The target was an acyl carrier protein from Prevotellaceae.

Target sequence: MSRQQEIAQIVLEILEEPISEKSINEIINSQNITDMGMTSLNMVMFIVELENKYDCKIDITGLCTKDMHTVAGWCKLIDKVITK

Starting nanobody, numbered sequentially rather than by an antibody scheme: QVQLVESGGGVVQPGRSLRLSCAASGSIDSIRRMGWYRQAPGKQRELVASILLKFNFINYADSVKGRFTISRDNSKNTMYLQMNSLKPEDTAVYYCYARALEESDDGDILLTQYWGQGTQVTVSS

Here is the predicted structure of the unmutated complex.
């Protein structure tokens, strides 16, 4: 799986209901994943899972919030952290 | 594929308890979320309780908090809903549901939703 697919699967697993089915491709193509059911608590779970999966520490305190809205933005953040 | 079989519904007086069971079979390792929905006559199906299995995170509808408890046994194949202090407003068909990771024909990954057959709970004097 690509990095984008890996990140999107984590989003898929933690989203709040509603009942509608979602897919990895819908999440990858989303302009704003927070509109898909990401609460503050779900965001914390998402970050912890990313840190565990990629064995890294993520500091979001200086980041552009637009990057946190998309899978591509998170992929860019992870790539920076794991490449030193 | 996942199959879900509910049991434990019935008719009880207000203030009493019931315990619902939901047995899962099939591709159970792909399950990521389980829970309960209910549907009263003339109303839309509503979430009662859910659990994110990986995180052991449980969410309850406000109307059932403090009265209902979702749990799983050690085998992780059966989920329970303990319903205490039942009210007439709890009368509904209760559906077990699960969401499981599945690969589609074109290689996409879905979190597919599965439903049990439903079990009737009636709270009346």
């Amino acid at each position: 799986m690509s990095r984008q697919q890996e990140i999107a699967q984590i989003v898929l697993e933690i989203l709040e209901e509603p009942i509608s089915e979602k897919s990895i491709n819908e999440i990858i193509n989303s302009q704003n994943i927070t509109d898909m059911g990401m609460t503050s608590l779900n965001m914390v779970m998402f970050i912890v899972e990313l840190e565990n999966k990629y064995d890294c520490k993520i500091d979001i305190t200086g980041l552009c919030t637009k990057d946190m809205h998309t899978v591509a933005g998170w992929c860019k953040l992870i790539d920076k952290v794991i490449t030193k | 594929q996942v199959q879900l079989v509910e049991s434990g519904g019935g008719v009880v007086q207000p203030g009493r308890s019931l315990r619902l069971s939901c047995a899962a079979s099939g591709s159970i390792d792909s399950i990521r979320r389980m829970g309960w929905y209910r549907q009263a006559p003339g109303k839309q199906r509503e979430l009662v309780a859910s659990i994110l299995l990986k995180f052991n995170f449980i969410n309850y509808a406000d109307s059932v908090k403090g009265r209902f408890t979702i749990s799983r046994d050690n085998s992780k194949n059966t989920m329970y809903l303990q319903m205490n202090s039942l009210k007439p407003e709890d009368t509904a068909v209760y559906y077990c549901y699960a969401r499981a990771l599945e690969e589609s024909d074109d290689g996409d990954i879905l979190l597919t939703q599965y439903w049990g057959q439903g079990t009737q709970v009636t709270v009346s004097s």

All structures and binding outcomes here were predicted by computer, and none was measured.

The first candidate, D108E in CDR3, ranked worse than the starting design. The aspartate had hydrogen-bonded to target S23 and N25 and to the backbone of I24 and N25, whereas glutamate reached only S23. One extra methylene probably carried the carboxylate past a compact set of hydrogen-bond donors.

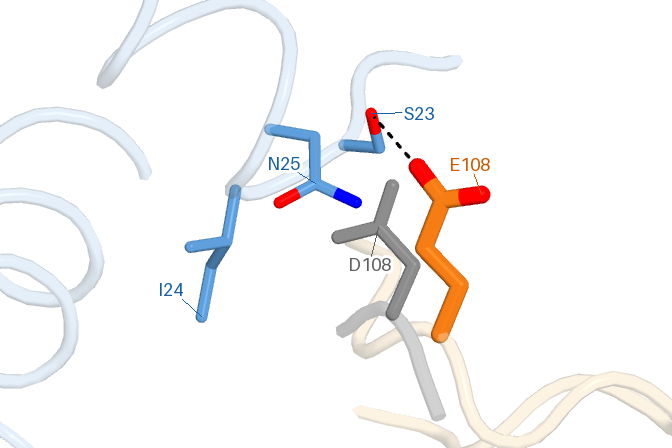
D108E beside target S23, I24 and N25, with the old side chain gray, the new one orange and target residues blue. Here and below, any dashes link polar atoms that lie close in one sampled model; the text goes by what most predictions agree on, which may be fewer bonds.

L110W, also in CDR3, was predicted to improve binding and became the best design so far. Leucine had touched only target S23, but tryptophan lay across E21, K22 and S23, suggesting that this loop offered room for a broad, flat ring. Binder R33 also gained a hydrogen bond to the backbone of target E13.

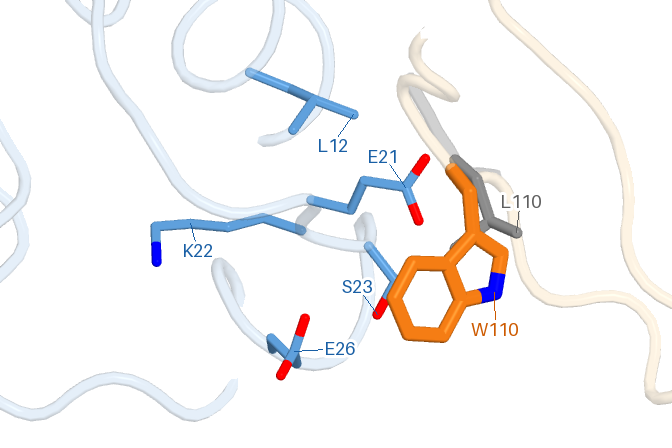
L110W with target L12, E21, K22, S23 and E26.

The CDR2 pair L52H+F55Y ranked worse. Both original residues had rested against target M45; histidine touched I14 instead, and tyrosine kept only I14 and E49. More polar side chains may have suited the greasy methionine poorly, though neither edit was tested alone.

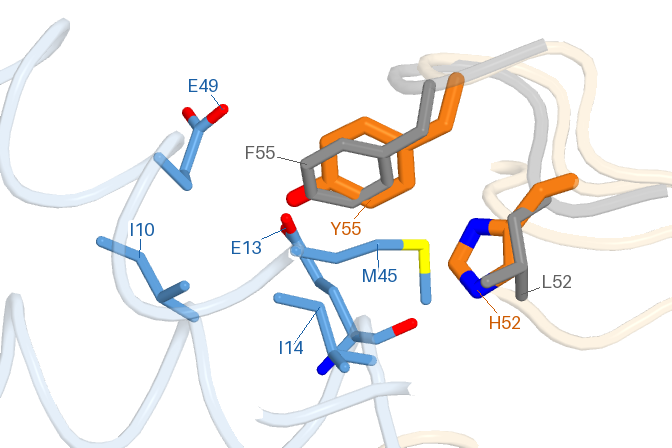
L52H+F55Y with target I10, E13, I14, M45 and E49.

Q113D in CDR3 was predicted to impair binding severely. Glutamine had formed a backbone hydrogen bond with target E21, while aspartate merely grazed P18, I19 and S20. Binder R33 and Y97 also lost their salt bridge and packing, respectively, with target E17. A new negative charge near these glutamates plausibly unsettled the loop.

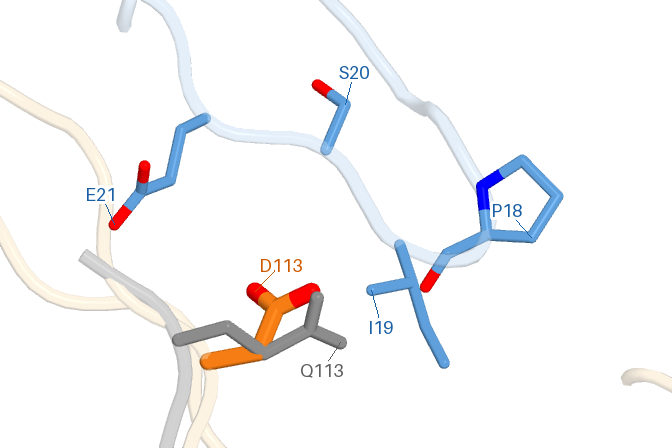
Q113D with target P18, I19, S20 and E21.

With F55L+Y97F, the design ranked worse. Leucine at 55 kept target M45 and E49 but no longer reached I14. At the base of CDR3, phenylalanine lost the tyrosine's contact with target E17, perhaps for want of a hydroxyl, and binder R33 lost its salt bridge to that glutamate too. Either edit could have been responsible.

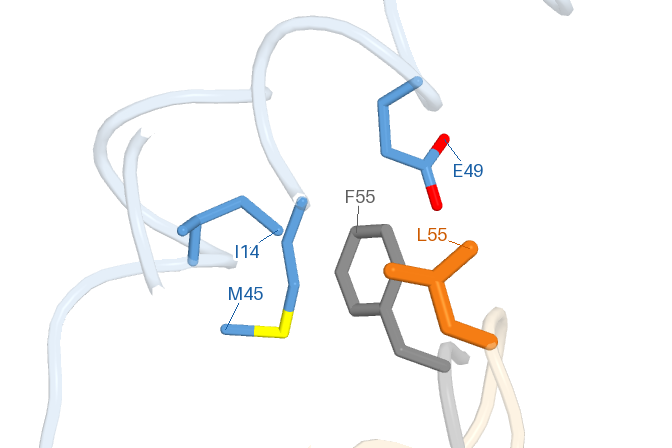
F55L with target I14, M45 and E49.

R99K in CDR3 left the ranking essentially unchanged and was not kept. Lysine preserved the salt bridge to target E17, gave up arginine's packing against E17 and I19, and moved its backbone hydrogen bond from I19 to P18. The positive charge seemed to matter more than the group carrying it.

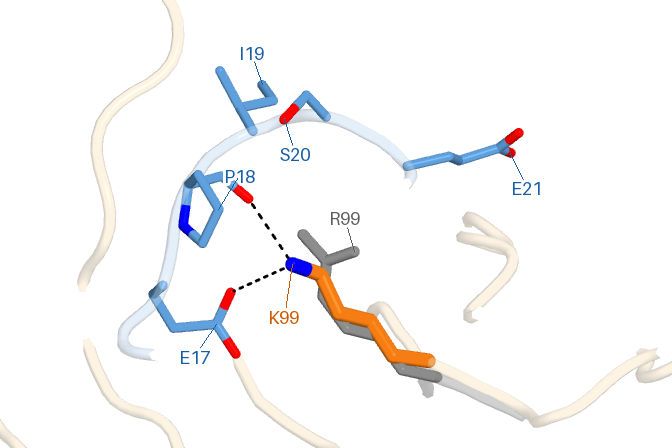
R99K with target E17, P18, I19, S20 and E21.

D108W+W110T ranked far worse. The complex could not be modelled with confidence, so there were no new contacts to interpret. The edits did remove both the carboxylate that had bonded to target S23 and N25 and the ring that had covered E21 to S23.

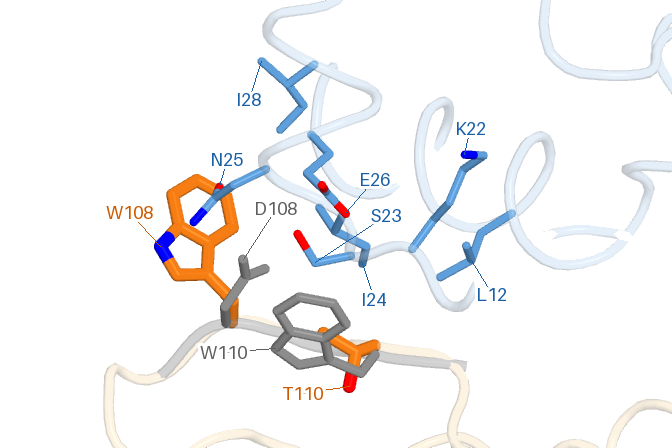
D108W+W110T laid onto the earlier design's pose, with target L12, K22, S23, I24, N25, E26 and I28.

L53I+T112R ranked better, and both edits joined L110W in the best design so far. In CDR3, threonine had only brushed target E21; arginine lay along it and formed a salt bridge, and neighbouring binder Q113 now packed against it too. Binder position 53, in CDR2, made no stable contact before or after. The new charge pair was the likelier cause, although it was never isolated.

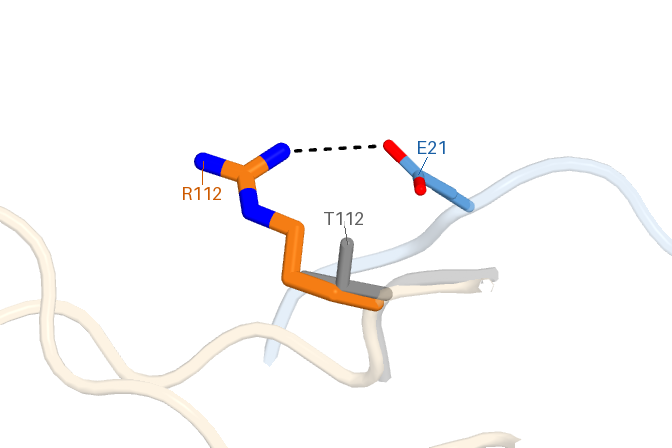
T112R with target E21.

R33K+K54R was predicted to improve binding further, and both edits were carried forward. In CDR1, lysine kept the salt bridge to target E17 and the hydrogen bond to the L15 backbone, and exchanged a backbone bond to E13 for packing against it. In CDR2, the old lysine had paired only with target E49, whereas arginine bridged E13 and E49 and leaned on I10. Spanning two carboxylates may have outweighed the like charge of nearby target K53, though the two edits' shares were unknown.

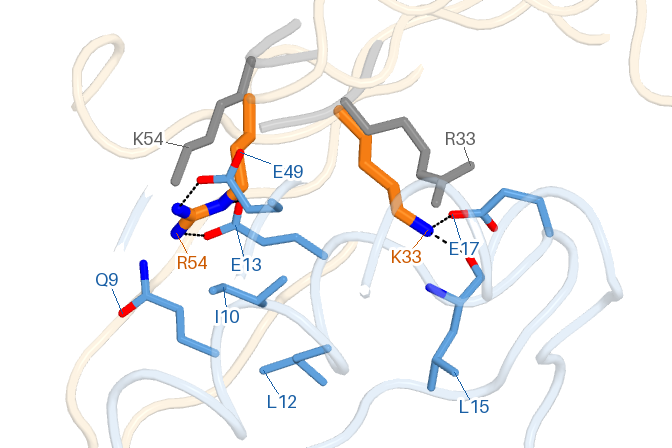
R33K+K54R with target Q9, I10, L12, E13, L15, E17 and E49.

L52Y+R54T ranked far worse than this new best. Tyrosine added target M45 to the leucine's contact with I14, but threonine offered just one hydrogen bond to E13 in place of two salt bridges. Binder K33 also came away from target E13, L15 and E17. The lost charge pairs probably cost more than the added packing returned.

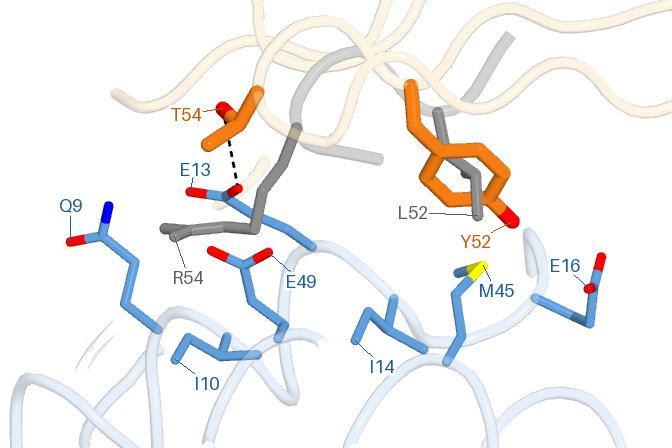
L52Y+R54T with target Q9, I10, E13, I14, E16, M45 and E49.

For D108E+L111G, the prediction was impaired binding. Glutamate reached target S23 and N25 but missed the aspartate's bond to the N25 backbone. Glycine at 111 retained the backbone-to-backbone hydrogen bond with target K22, yet had no side chain to replace leucine against L12. Either loss could have loosened CDR3.

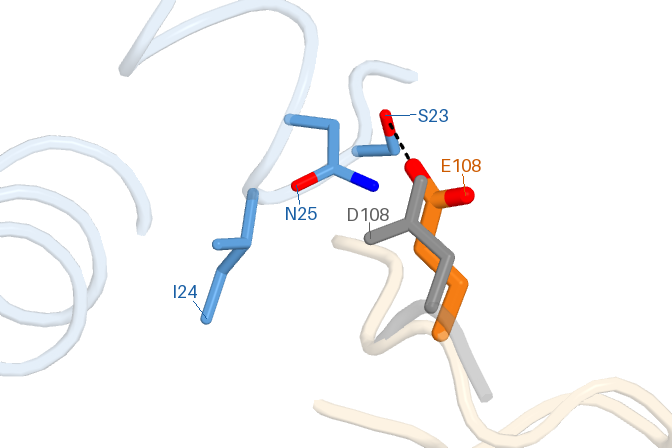
D108E with target S23, I24 and N25.

F57I+Y97H ranked far worse. In CDR2, phenylalanine had spanned target L41 and M45, while the smaller isoleucine reached only M45. Histidine at 97 made no lasting contact where tyrosine had met target E17, and binder K33 lost its hold on E13, L15 and E17. Two separate patches were thus disturbed at once.

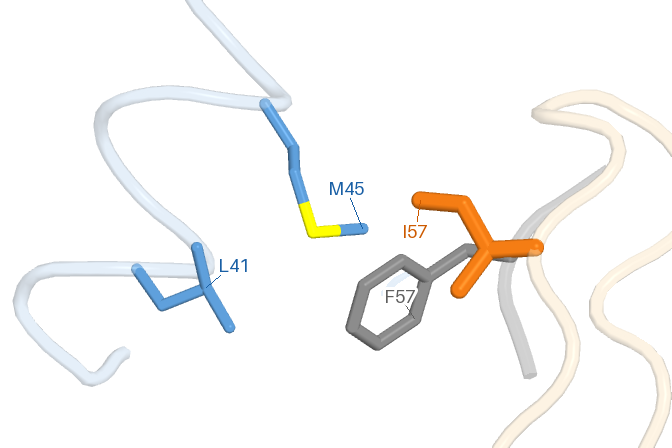
F57I with target L41 and M45.

D108E, now alone on the best design so far, ranked worse. Glutamate bonded to target S23 and N25 but not to the N25 backbone, and binder R54 lost its packing against target I10 and E49. Every glutamate variant had missed that backbone bond, which argued for the shorter aspartate and meant that L111G was not needed to explain the earlier decline.

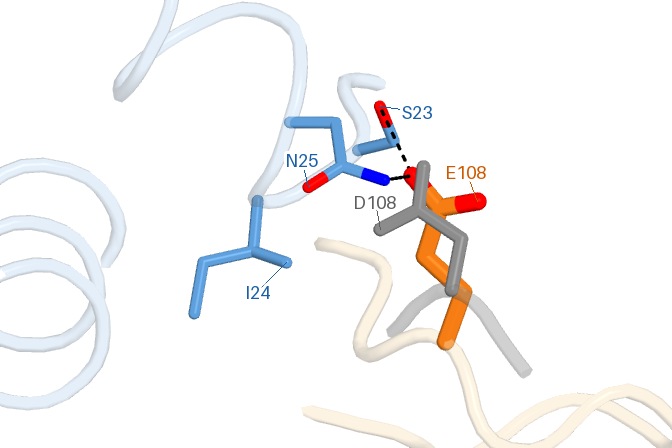
D108E with target S23, I24 and N25.

F55I+W110Y was predicted to impair binding greatly. Isoleucine left target I14 and M45, touching only V48 and E49. Tyrosine at 110 made just glancing contact with target L12, K22 and S23, so an aromatic ring by itself did not reproduce the tryptophan's coverage in this pairing. Binder K33 also lost target E17 and paired with E16 instead.

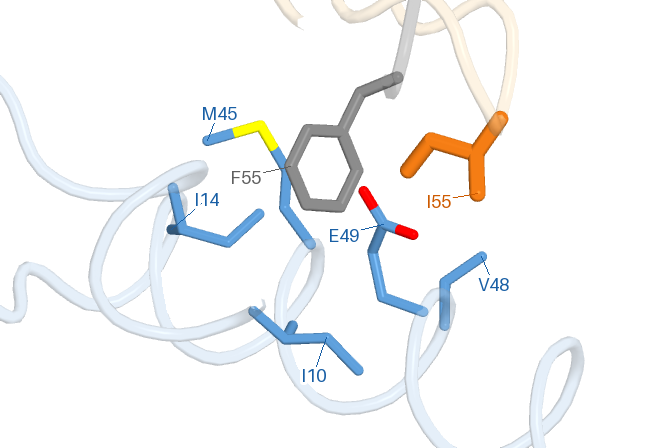
F55I with target I10, I14, M45, V48 and E49.

L52R+Y97W ranked far worse. Leucine had touched only target I14, whereas arginine added M45, a salt bridge to E16 and hydrogen bonds to the backbone of E13 and I14. Tryptophan at 97, however, scarcely met target E17, and binder K33 lost E13 and L15. The new contacts did not explain the outcome; they may have come at the expense of better-placed ones.

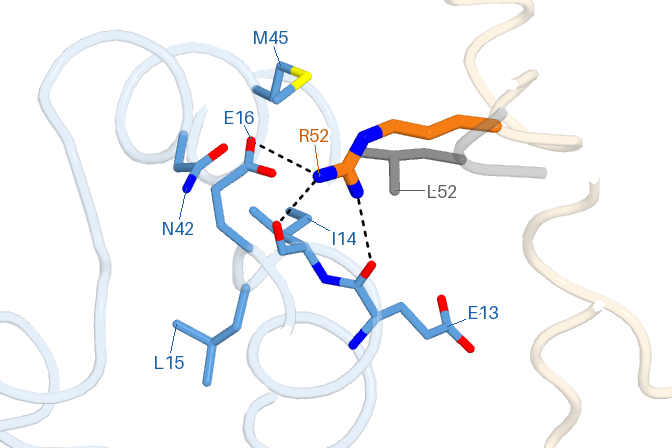
L52R with target E13, I14, L15, E16, N42 and M45.

When Q113D was applied to the best design so far, it ranked far worse, and no reliable binding arrangement emerged. Glutamine had still been making its backbone hydrogen bond with target E21. Two large drops from this single edit were consistent with repulsion from an acidic loop.

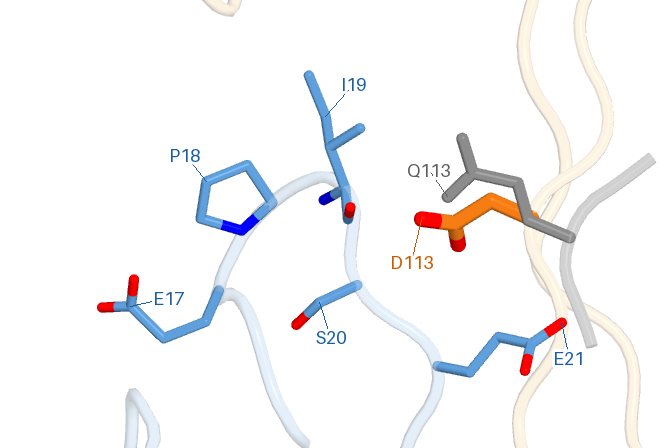
Q113D with target E17, P18, I19, S20 and E21.

W110V was predicted to impair binding sharply. Valine touched only target S23, abandoning E21 and K22, and binder K33, R54 and R99 each lost a contact. Together with the gain from L110W, this pointed to the breadth of the tryptophan ring as the useful property.

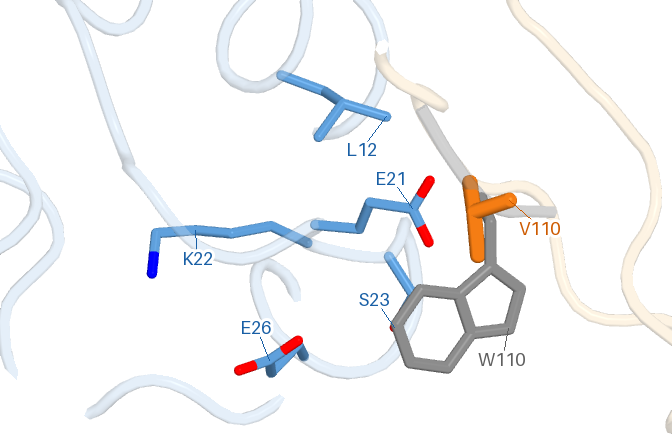
W110V with target L12, E21, K22, S23 and E26.

K33A+F55G also ranked far worse. Alanine kept none of the lysine's contacts with target E13, L15 and E17, and glycine, barely near E49, left I14 and M45 without the phenyl ring. Binder F57 lost target L41, and binder R99 its salt bridge to E17, suggesting that the trimmed side chains had also steadied other contacts.

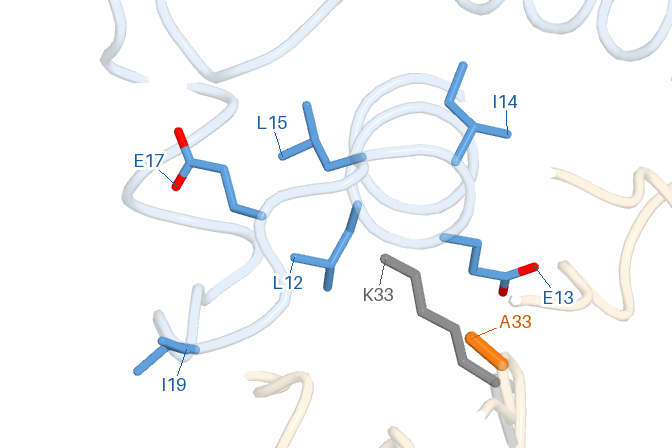
K33A with target L12, E13, I14, L15, E17 and I19.

The best design overall carried R33K+L53I+K54R+L110W+T112R. It ranked far better than the start, and its interface was predicted with confidence.

Final sequence: QVQLVESGGGVVQPGRSLRLSCAASGSIDSIRKMGWYRQAPGKQRELVASILIRFNFINYADSVKGRFTISRDNSKNTMYLQMNSLKPEDTAVYYCYARALEESDDGDIWLRQYWGQGTQVTVSS

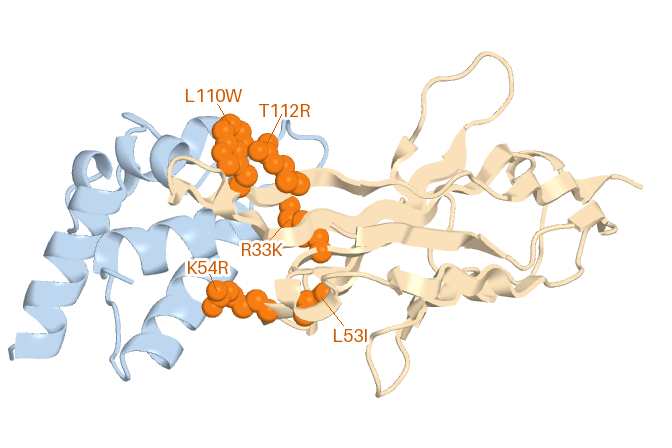
The final complex, with the target pale blue, the binder pale orange and side chains that differ from the start as orange spheres.

Against this target, the predictions favored long, positive side chains facing its glutamates: binder R32 at E13, K33 and R99 at E17, R54 between E13 and E49, and R112 at E21. Lysine served about as well as arginine at 99. They also favored nonpolar cover for the target's I14, L41 and M45, supplied by binder L52, F55 and F57, and tyrosine at 97 against E17, although substitutions at these four positions were only tried in pairs.

Along the target stretch from E21 to N25, the preferred CDR3 had a short aspartate at 108 and a broad tryptophan at 110, while binder I109 and L111 paired backbone to backbone with target I24 and K22. The clearest things to avoid, each predicted to impair binding on its own, were a longer acid at 108, a small side chain at 110 and aspartate at 113. Paired edits also cautioned against removing the positive charge at 33 or 54, or giving up the phenyl rings at 55 and 57.